# Side-chain changes in a minibinder against a DUF4325 domain-containing protein

Target, a DUF4325 domain-containing protein from Eubacteriales (possibly a single domain of it): MENRIELSFKNTISRLAGNSFGKDIYEKQAKDKIDFNGINIIVIPDTIEDIAISFVQGFISEILEKCDLNSFSEHFKIEGNKKVVEKFKKSIYF

Starting minibinder, 66 residues: NELLEIIKKAYDSLFTLEDELAAYYKAQGGTKEDMFGGTSELEKAFSAVDKAENFLISLYIEIEDQ

This is the structural model for those sequences.
């Protein structure tokens, strides 16, 4: 069963940056919703126009302690605008 | 607004620099785990870029809200 995790940000924010900010968003908005036995869809709002490697790495840091990169792609998918999704994926596998 | 465009150009350039530093770090054999927790000069540079991005984005939002 697919588990949708919709990230929420102040409506004035259009860019996500910050390793510590990424960790904070994971901790507050995603950690308790993740099912490592299922498929988790991380939904990034369309108001977000770009995302930094630092944010992505902070967000996924605890996830990668529990699974490796191959397992990550089996349990996590990213939704959002095309640029952000491509950047998120590149920021995972860089 | 010219000020907002100047600030936006600045942090967009920092996103590019961050990408280049990450690529350089990987080419030097660095691990992702160490990149944000290490003490090397390169890891400090990456952290400084990350902090500058946050500062400029926050400044943009503050000015925009006025």
């Amino acid at each position: 069963m697919e588990n949708r995790i919709e990230l929420s940000f102040k409506n004035t924010i259009s860019r996500l940056a910050g390793n510590s900010f990424g960790k904070d968003i994971y901790e507050k908005q995603a950690k308790d919703k993740i099912d490592f036995n299922g498929i988790n869809i991380i939904v990034i709002p369309d108001t977000i126009e770009d995302i930094a490697i630092s944010f992505v790495q902070g967000f996924i840091s605890e996830i990668l302690e529990k699974c490796d990169l191959n397992s990550f792609s089996e349990h996590f998918k990213i939704e959002g605008n095309k640029k952000v999704v491509e950047k998120f994926k590149k920021s995972i596998y860089f | 607004n010219e000020l907002l465009e100047i600030i936006k150009k600045a942090y967009d350039s920092l996103f590019t620099l961050e990408d280049e530093l990450a690529a350089y770090y990987k080419a030097q054999g660095g691990t992702k785990e160490d990149m944000f927790g290490g003490t090397s000069e390169l890891e400090k540079a990456f952290s400084a870029v990350d902090k500058a991005e946050n500062f400029l984005i926050s400044l943009y939002i503050e000015i925009e809200d006025q």

The site comprised the target's Thr12–Phe21 stretch, its Asp50–Gln57 segment, and Lys87, Ile92 and Phe94. Binder helix 1 ran from target Arg15 past Ser54 to Phe94, helix 2 also met Phe94, and helix 3 followed the Thr12–Gly18 loop. All structures and binding effects here are model predictions, and experiments might show otherwise.

## Tyr11Val

Compared with the starting design, the Tyr11Val variant showed a large gain in predicted affinity and was carried forward. Valine on helix 1 lay against target Arg15, as tyrosine had. Binder Lys8 now also packed against Arg15, and binder Ile57 and Tyr60 reached target Ile13, suggesting that the smaller residue let the helices settle differently.

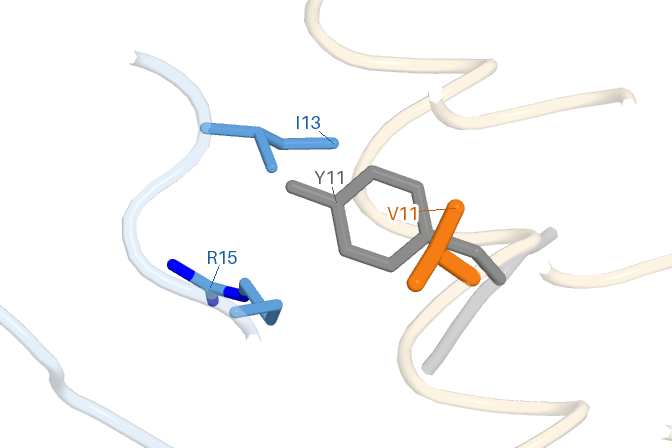
Tyr11Val near target Ile13 and Arg15, with the old side chain gray, the new one orange and target residues blue. Here and below, any dashes link polar atoms that lie close in one sampled model; the text follows the consensus of the predictions, so the two can differ.

## Lys32Phe/Asp50Asn

This variant's modelled grip on the target was far looser than before. Binder Lys32, on helix 2, had hydrogen-bonded to the target Ile92 backbone and touched Phe94, while binder Asp50 had bonded to target Asn19 and Ser54. Phenylalanine cannot replace lysine's bond, but no reliable complex emerged and neither change was isolated.

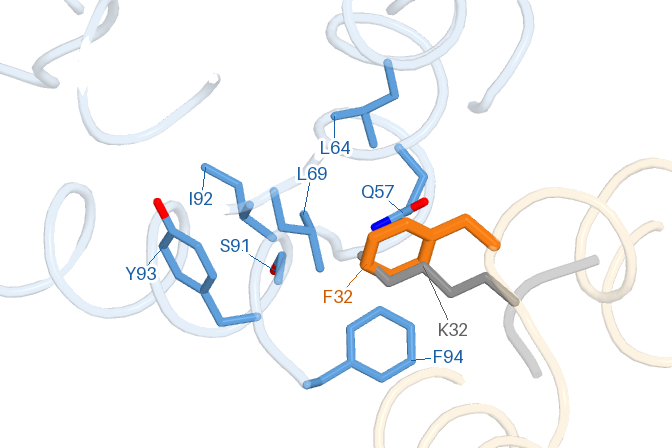
Lys32Phe near target Gln57, Ile92 and Phe94.

## Val11Tyr/Phe15Leu

In short, Val11Tyr/Phe15Leu was predicted to bind better, and it became the best design so far. Leu15 kept phenylalanine's target partners: Arg15, Ala17 and Asp50–Ala52. The restored Tyr11 now hydrogen-bonded to the target backbone at Arg15 and Ala17, and binder Asp12 exchanged its Arg15 salt bridge for a backbone hydrogen bond. The smaller leucine may have made room for tyrosine to reach the loop.

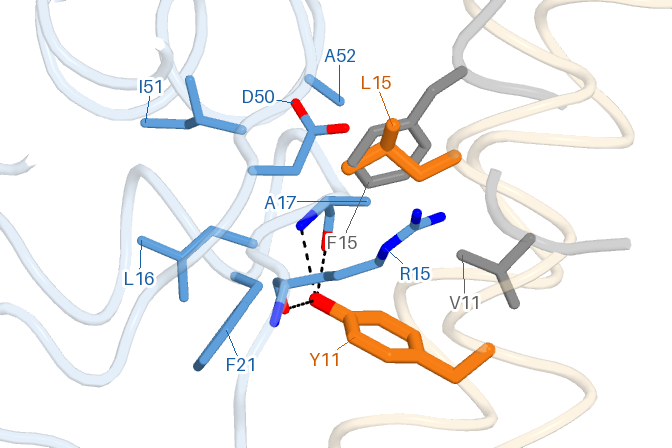
Val11Tyr/Phe15Leu near target Arg15, Ala17 and Asp50–Ala52.

## Ile61Tyr/Asp65Phe

Against Ile61Tyr/Asp65Phe, the best design so far remained the better predicted binder. At the end of helix 3, Tyr61 retained contact with target Ile13 and Phe21 and added a bond to the Lys10 backbone. Phe65, however, only grazed Lys10, and losing aspartate's salt bridge there may have outweighed that addition.

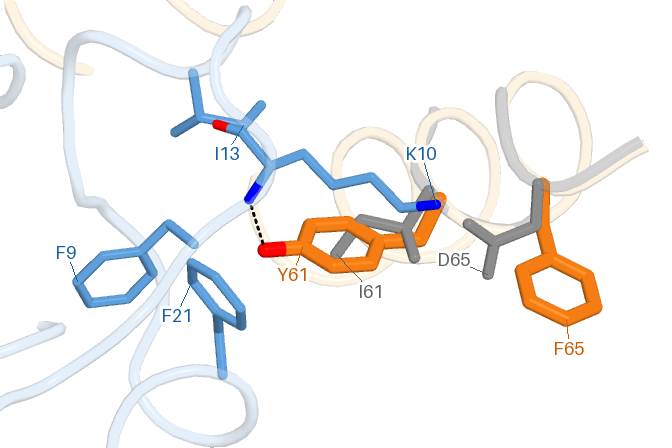
Ile61Tyr/Asp65Phe near target Lys10, Ile13 and Phe21.

## Ile61Thr

When Ile61Thr was introduced, computed binding was greatly weakened. Isoleucine had covered target Ile13 and Phe21, whereas threonine merely brushed Lys10. This hydrophobic patch appeared to need a larger, less polar partner.

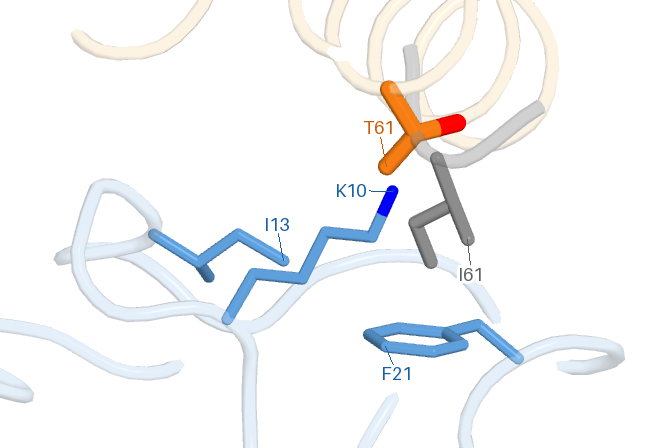
Ile61Thr near target Lys10, Ile13 and Phe21.

## Tyr11Leu/Glu53Ser

The predicted outcome of Tyr11Leu/Glu53Ser for target engagement was a loss. Leucine gave up tyrosine's bonds to the target Arg15 and Ala17 backbone. Serine still touched Ala17 but lacked glutamate's bonds to target Gly18 and Ser54. Either loss could have contributed.

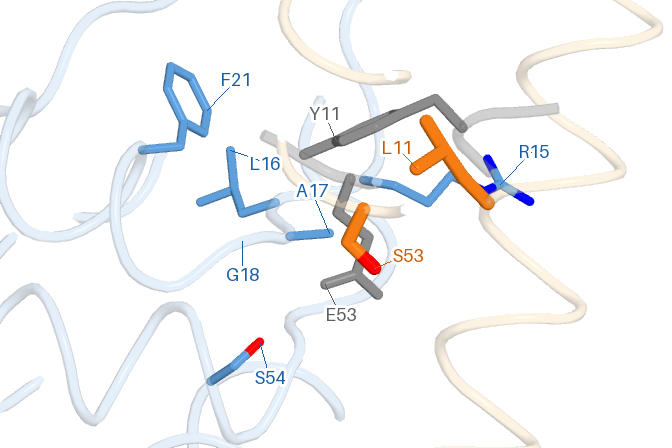
Tyr11Leu/Glu53Ser near target Arg15, Ala17, Gly18 and Ser54.

## Asp12Asn/Lys26His

Compared with the best design so far, the Asp12Asn/Lys26His variant showed a large loss of predicted affinity. On helix 1, Asp12 had made a backbone hydrogen bond with target Arg15, and Lys26 had rested on target Phe94. The variant could not be placed reliably, leaving the cause unresolved.

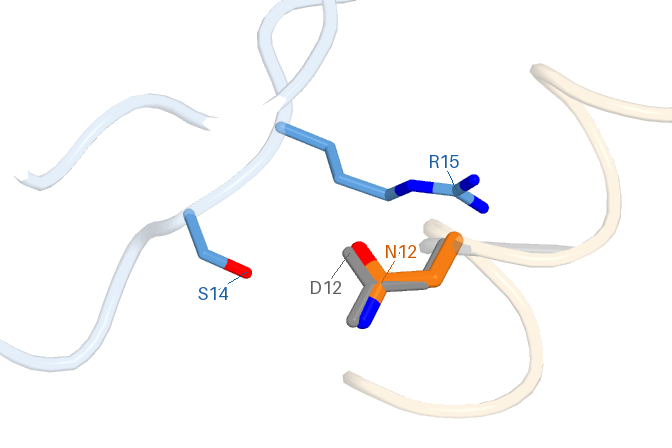
Asp12Asn near target Ser14 and Arg15.

## Asn54Asp

The Asn54Asp variant's modelled grip was much looser. Aspartate on helix 3 kept asparagine's bonds to the target Asn19–Phe21 backbone and added one to Ser20, although binder Ile61 lost contact with target Phe21. The contacts explained little, but partly burying a charge may have been costly.

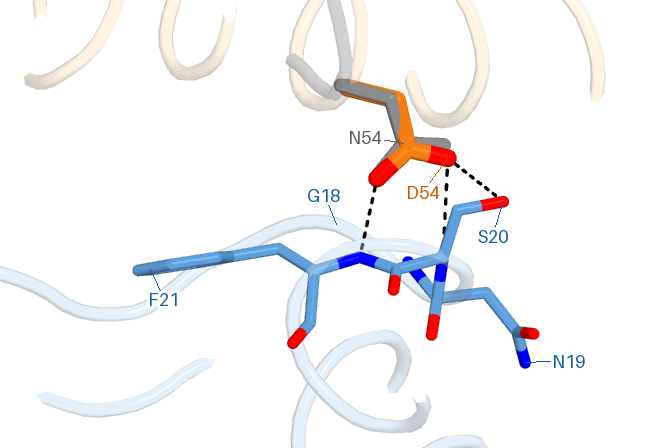
Asn54Asp near target Gly18–Phe21.

## Asp50Phe

For Asp50Phe, the prediction was worse binding. This helix 3 position traded a hydrogen bond to the target Asn19 backbone for packing against target Ser54. Binder Leu15 and Tyr60 also parted from target Ala17 and Ile13, respectively, suggesting that the ring disturbed packing elsewhere.

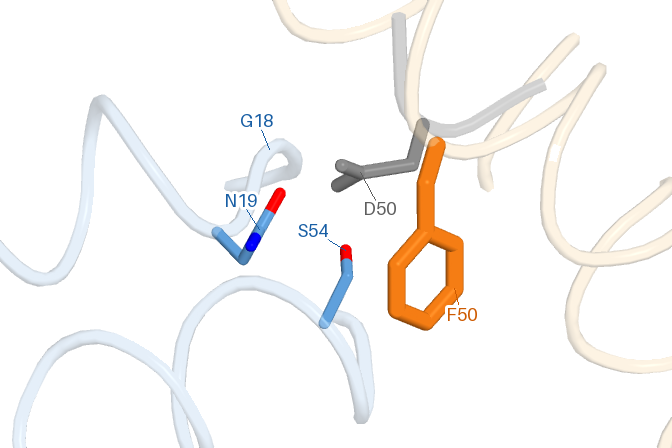
Asp50Phe near target Gly18, Asn19 and Ser54.

## Glu53Gln/Asn54Ser

The best design so far was predicted to bind far better than Glu53Gln/Asn54Ser. Glutamine preserved glutamate's contacts with target Ala17, Gly18 and Ser54. The new serine bonded only to the target Ser20 backbone, losing asparagine's packing and its bonds to Asn19 and Phe21. This pointed to the shorter side chain, though neither change was tested alone.

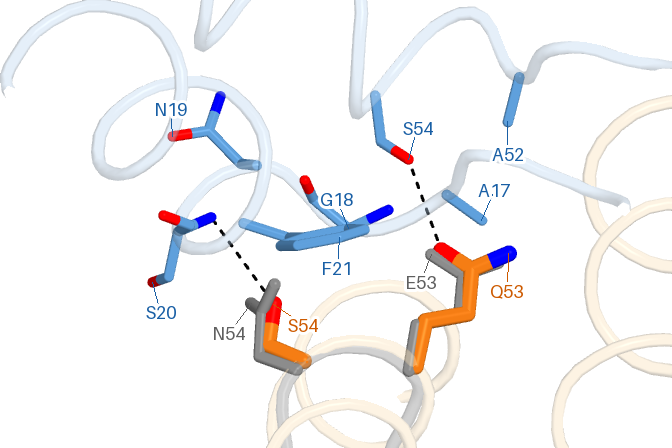
Glu53Gln/Asn54Ser near target Ala17–Phe21 and Ser54.

## Asp12Tyr

Introducing Asp12Tyr sharply weakened predicted binding. Aspartate had sat against target Arg15, where a bulky neutral ring may have fitted poorly, but there was no dependable structure to confirm this.

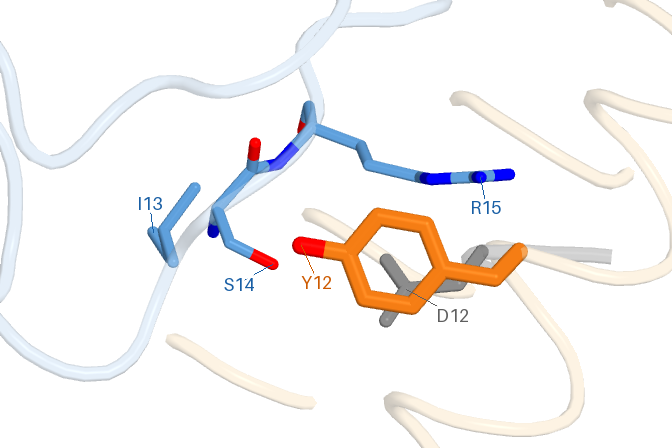
Asp12Tyr, laid onto the earlier design's pose, near target Ile13–Arg15.

## Glu18Tyr/Ile57Leu

The computed outcome of Glu18Tyr/Ile57Leu was a large loss of engagement. Binder Glu18 had hydrogen-bonded to the backbone and side chain of target Ser54, and binder Ile57 had lain against target Ile13 and Phe21. The variant's position was uncertain, and the two effects could not be separated.

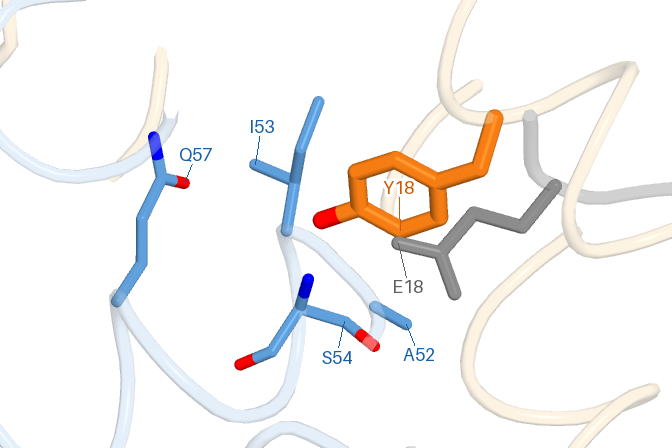
Glu18Tyr near target Ala52–Ser54 and Gln57.

## Asp50Phe/Ile57Leu

The binder carrying Asp50Phe/Ile57Leu showed much lower predicted affinity than the best design so far. It docked differently: Phe50 took the target patch around Ala17 and Ile51 previously occupied by binder Leu15, and the bond to target Asn19 was gone. Binder position 57 moved from target Ile13 and Phe21 to Ile53.

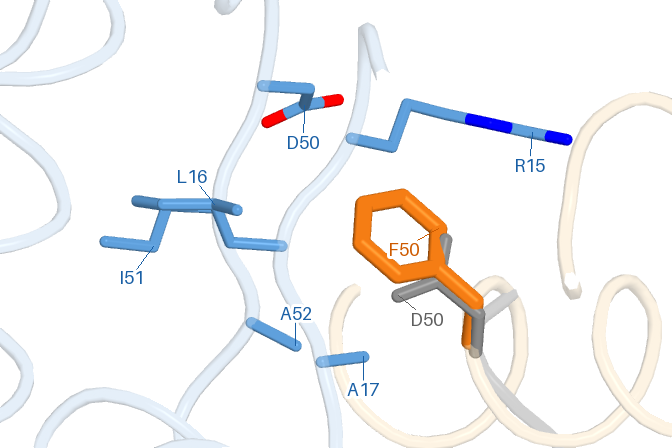
Asp50Phe near target Arg15–Ala17 and Asp50–Ala52, with the old binder laid onto the new pose.

## Glu18Tyr/Ile61Tyr

This variant's expected grip was far looser than before, and no trustworthy arrangement was found. The tyrosines replaced a glutamate bonded to target Ser54 and an isoleucine covering target Ile13 and Phe21. Both changes had appeared in unfavorable pairs, so neither could be singled out.

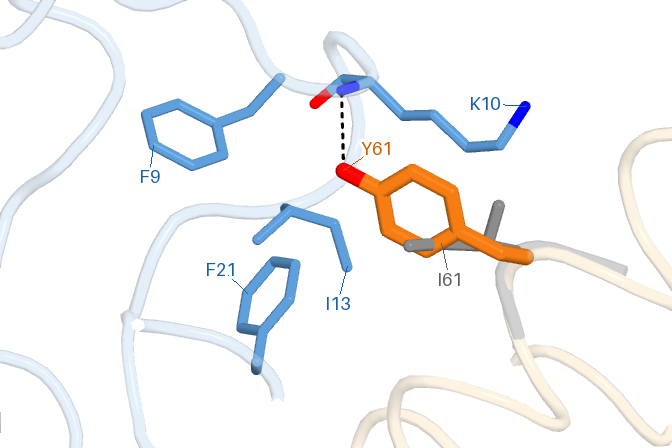
Ile61Tyr near target Lys10, Ile13 and Phe21.

## Thr16Asp/Asp50Phe

For Thr16Asp/Asp50Phe, the prediction was better binding, and both changes were carried forward. On helix 1, Asp16 replaced threonine's hydrogen bond to target Arg15 with a salt bridge, despite the like charge of target Asp50 nearby. Binder Phe50 again exchanged the target Asn19 bond for packing on target Ser54, now joined by binder Phe36. Because Asp50Phe alone had been unfavorable, Asp16 probably supplied the gain, by itself or together with the ring.

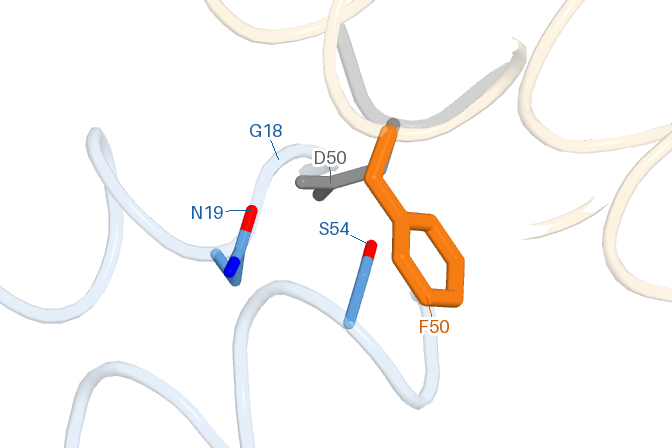
Asp50Phe near target Gly18, Asn19 and Ser54.

## Glu18Leu

With Glu18Leu, the best design so far remained much the better predicted binder. Glutamate had hydrogen-bonded to the target Ile53 and Ser54 backbone and the Ser54 hydroxyl. Exposed amides at the start of a helix suit a carboxylate, and leucine's inability to satisfy them may explain why no reliable complex emerged.

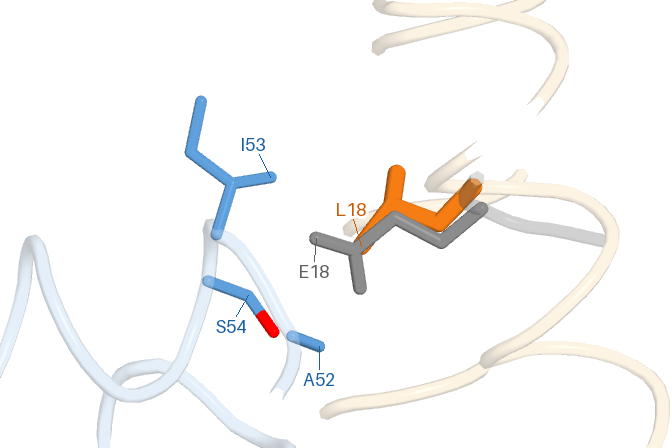
Glu18Leu near target Ala52–Ser54.

## Ile57Leu

When Ile57Leu was introduced alone, modelled binding was greatly weakened. The binder again shifted, with position 57 leaving target Ile13 and Phe21 for Ile53, Lys87 and Lys90. Since the two side chains are isomers, isoleucine's shape apparently mattered as well as its hydrophobicity.

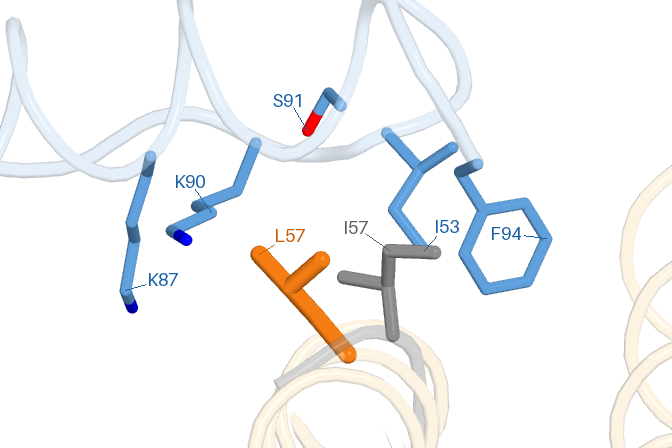
Ile57Leu near target Ile53, Lys87 and Lys90, with the old binder laid onto the new pose.

## Lys8Thr/Tyr11Leu

The predicted outcome of Lys8Thr/Tyr11Leu was a large loss of engagement. Thr8 touched target Arg15 instead of bonding to Ser14, and Leu11 only skimmed target Arg15 and Ala17, whose backbone tyrosine had held. Binder Leu15 also lost both residues, suggesting that helix 1 had loosened from the loop.

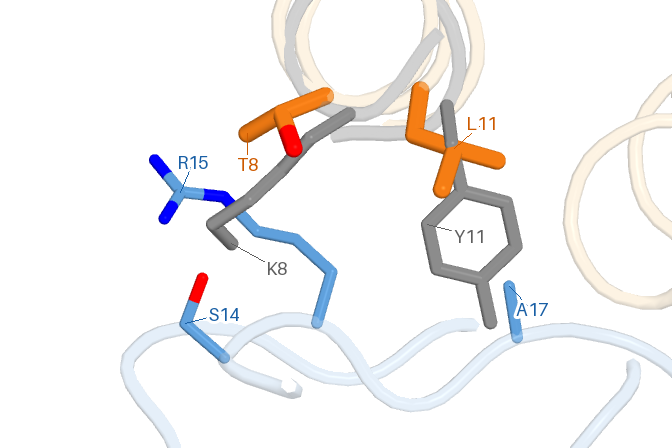
Lys8Thr/Tyr11Leu near target Ser14, Arg15 and Ala17, with the old binder laid onto the new pose.

## Phe15Leu/Thr16Asp/Asp50Phe

The best design overall carried these net changes and was predicted to bind far better than the start: NELLEIIKKAYDSLLDLEDELAAYYKAQGGTKEDMFGGTSELEKAFSAVFKAENFLISLYIEIEDQ

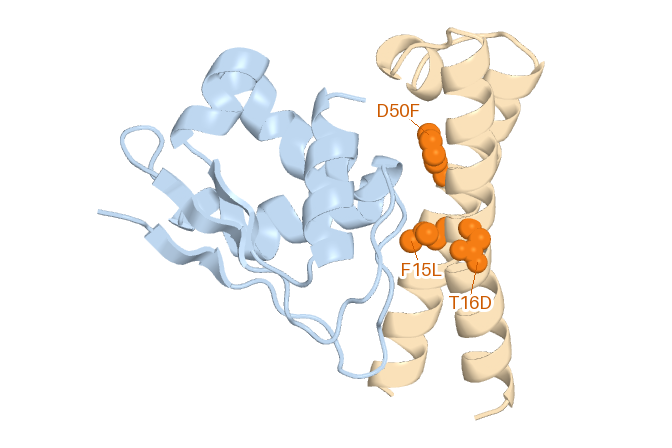
The final complex, with the target pale blue, the binder pale orange and side chains that differ from the start as orange spheres.

The predictions favored binder side chains that hydrogen-bonded to the target backbone, most clearly Glu18 and a neutral Asn54, and less certainly Glu53. Around target Arg15, they favored aspartates at binder positions 12 and 16, and Tyr11 paired with Leu15, although valine did better at 11 beside Phe15. The target's Ile13/Phe21 patch was best served by isoleucines at binder positions 57 and 61. Binder Phe50 was favored only alongside Asp16.

The predictions argued against leucine at binder position 18 or 57, a bulky ring at 12, a negative charge at 54 and a small polar residue at 61. Paired changes that removed the polar contacts of binder Lys8, Tyr11, Lys32 or Asp65 also fared poorly, though those individual contributions remained unresolved.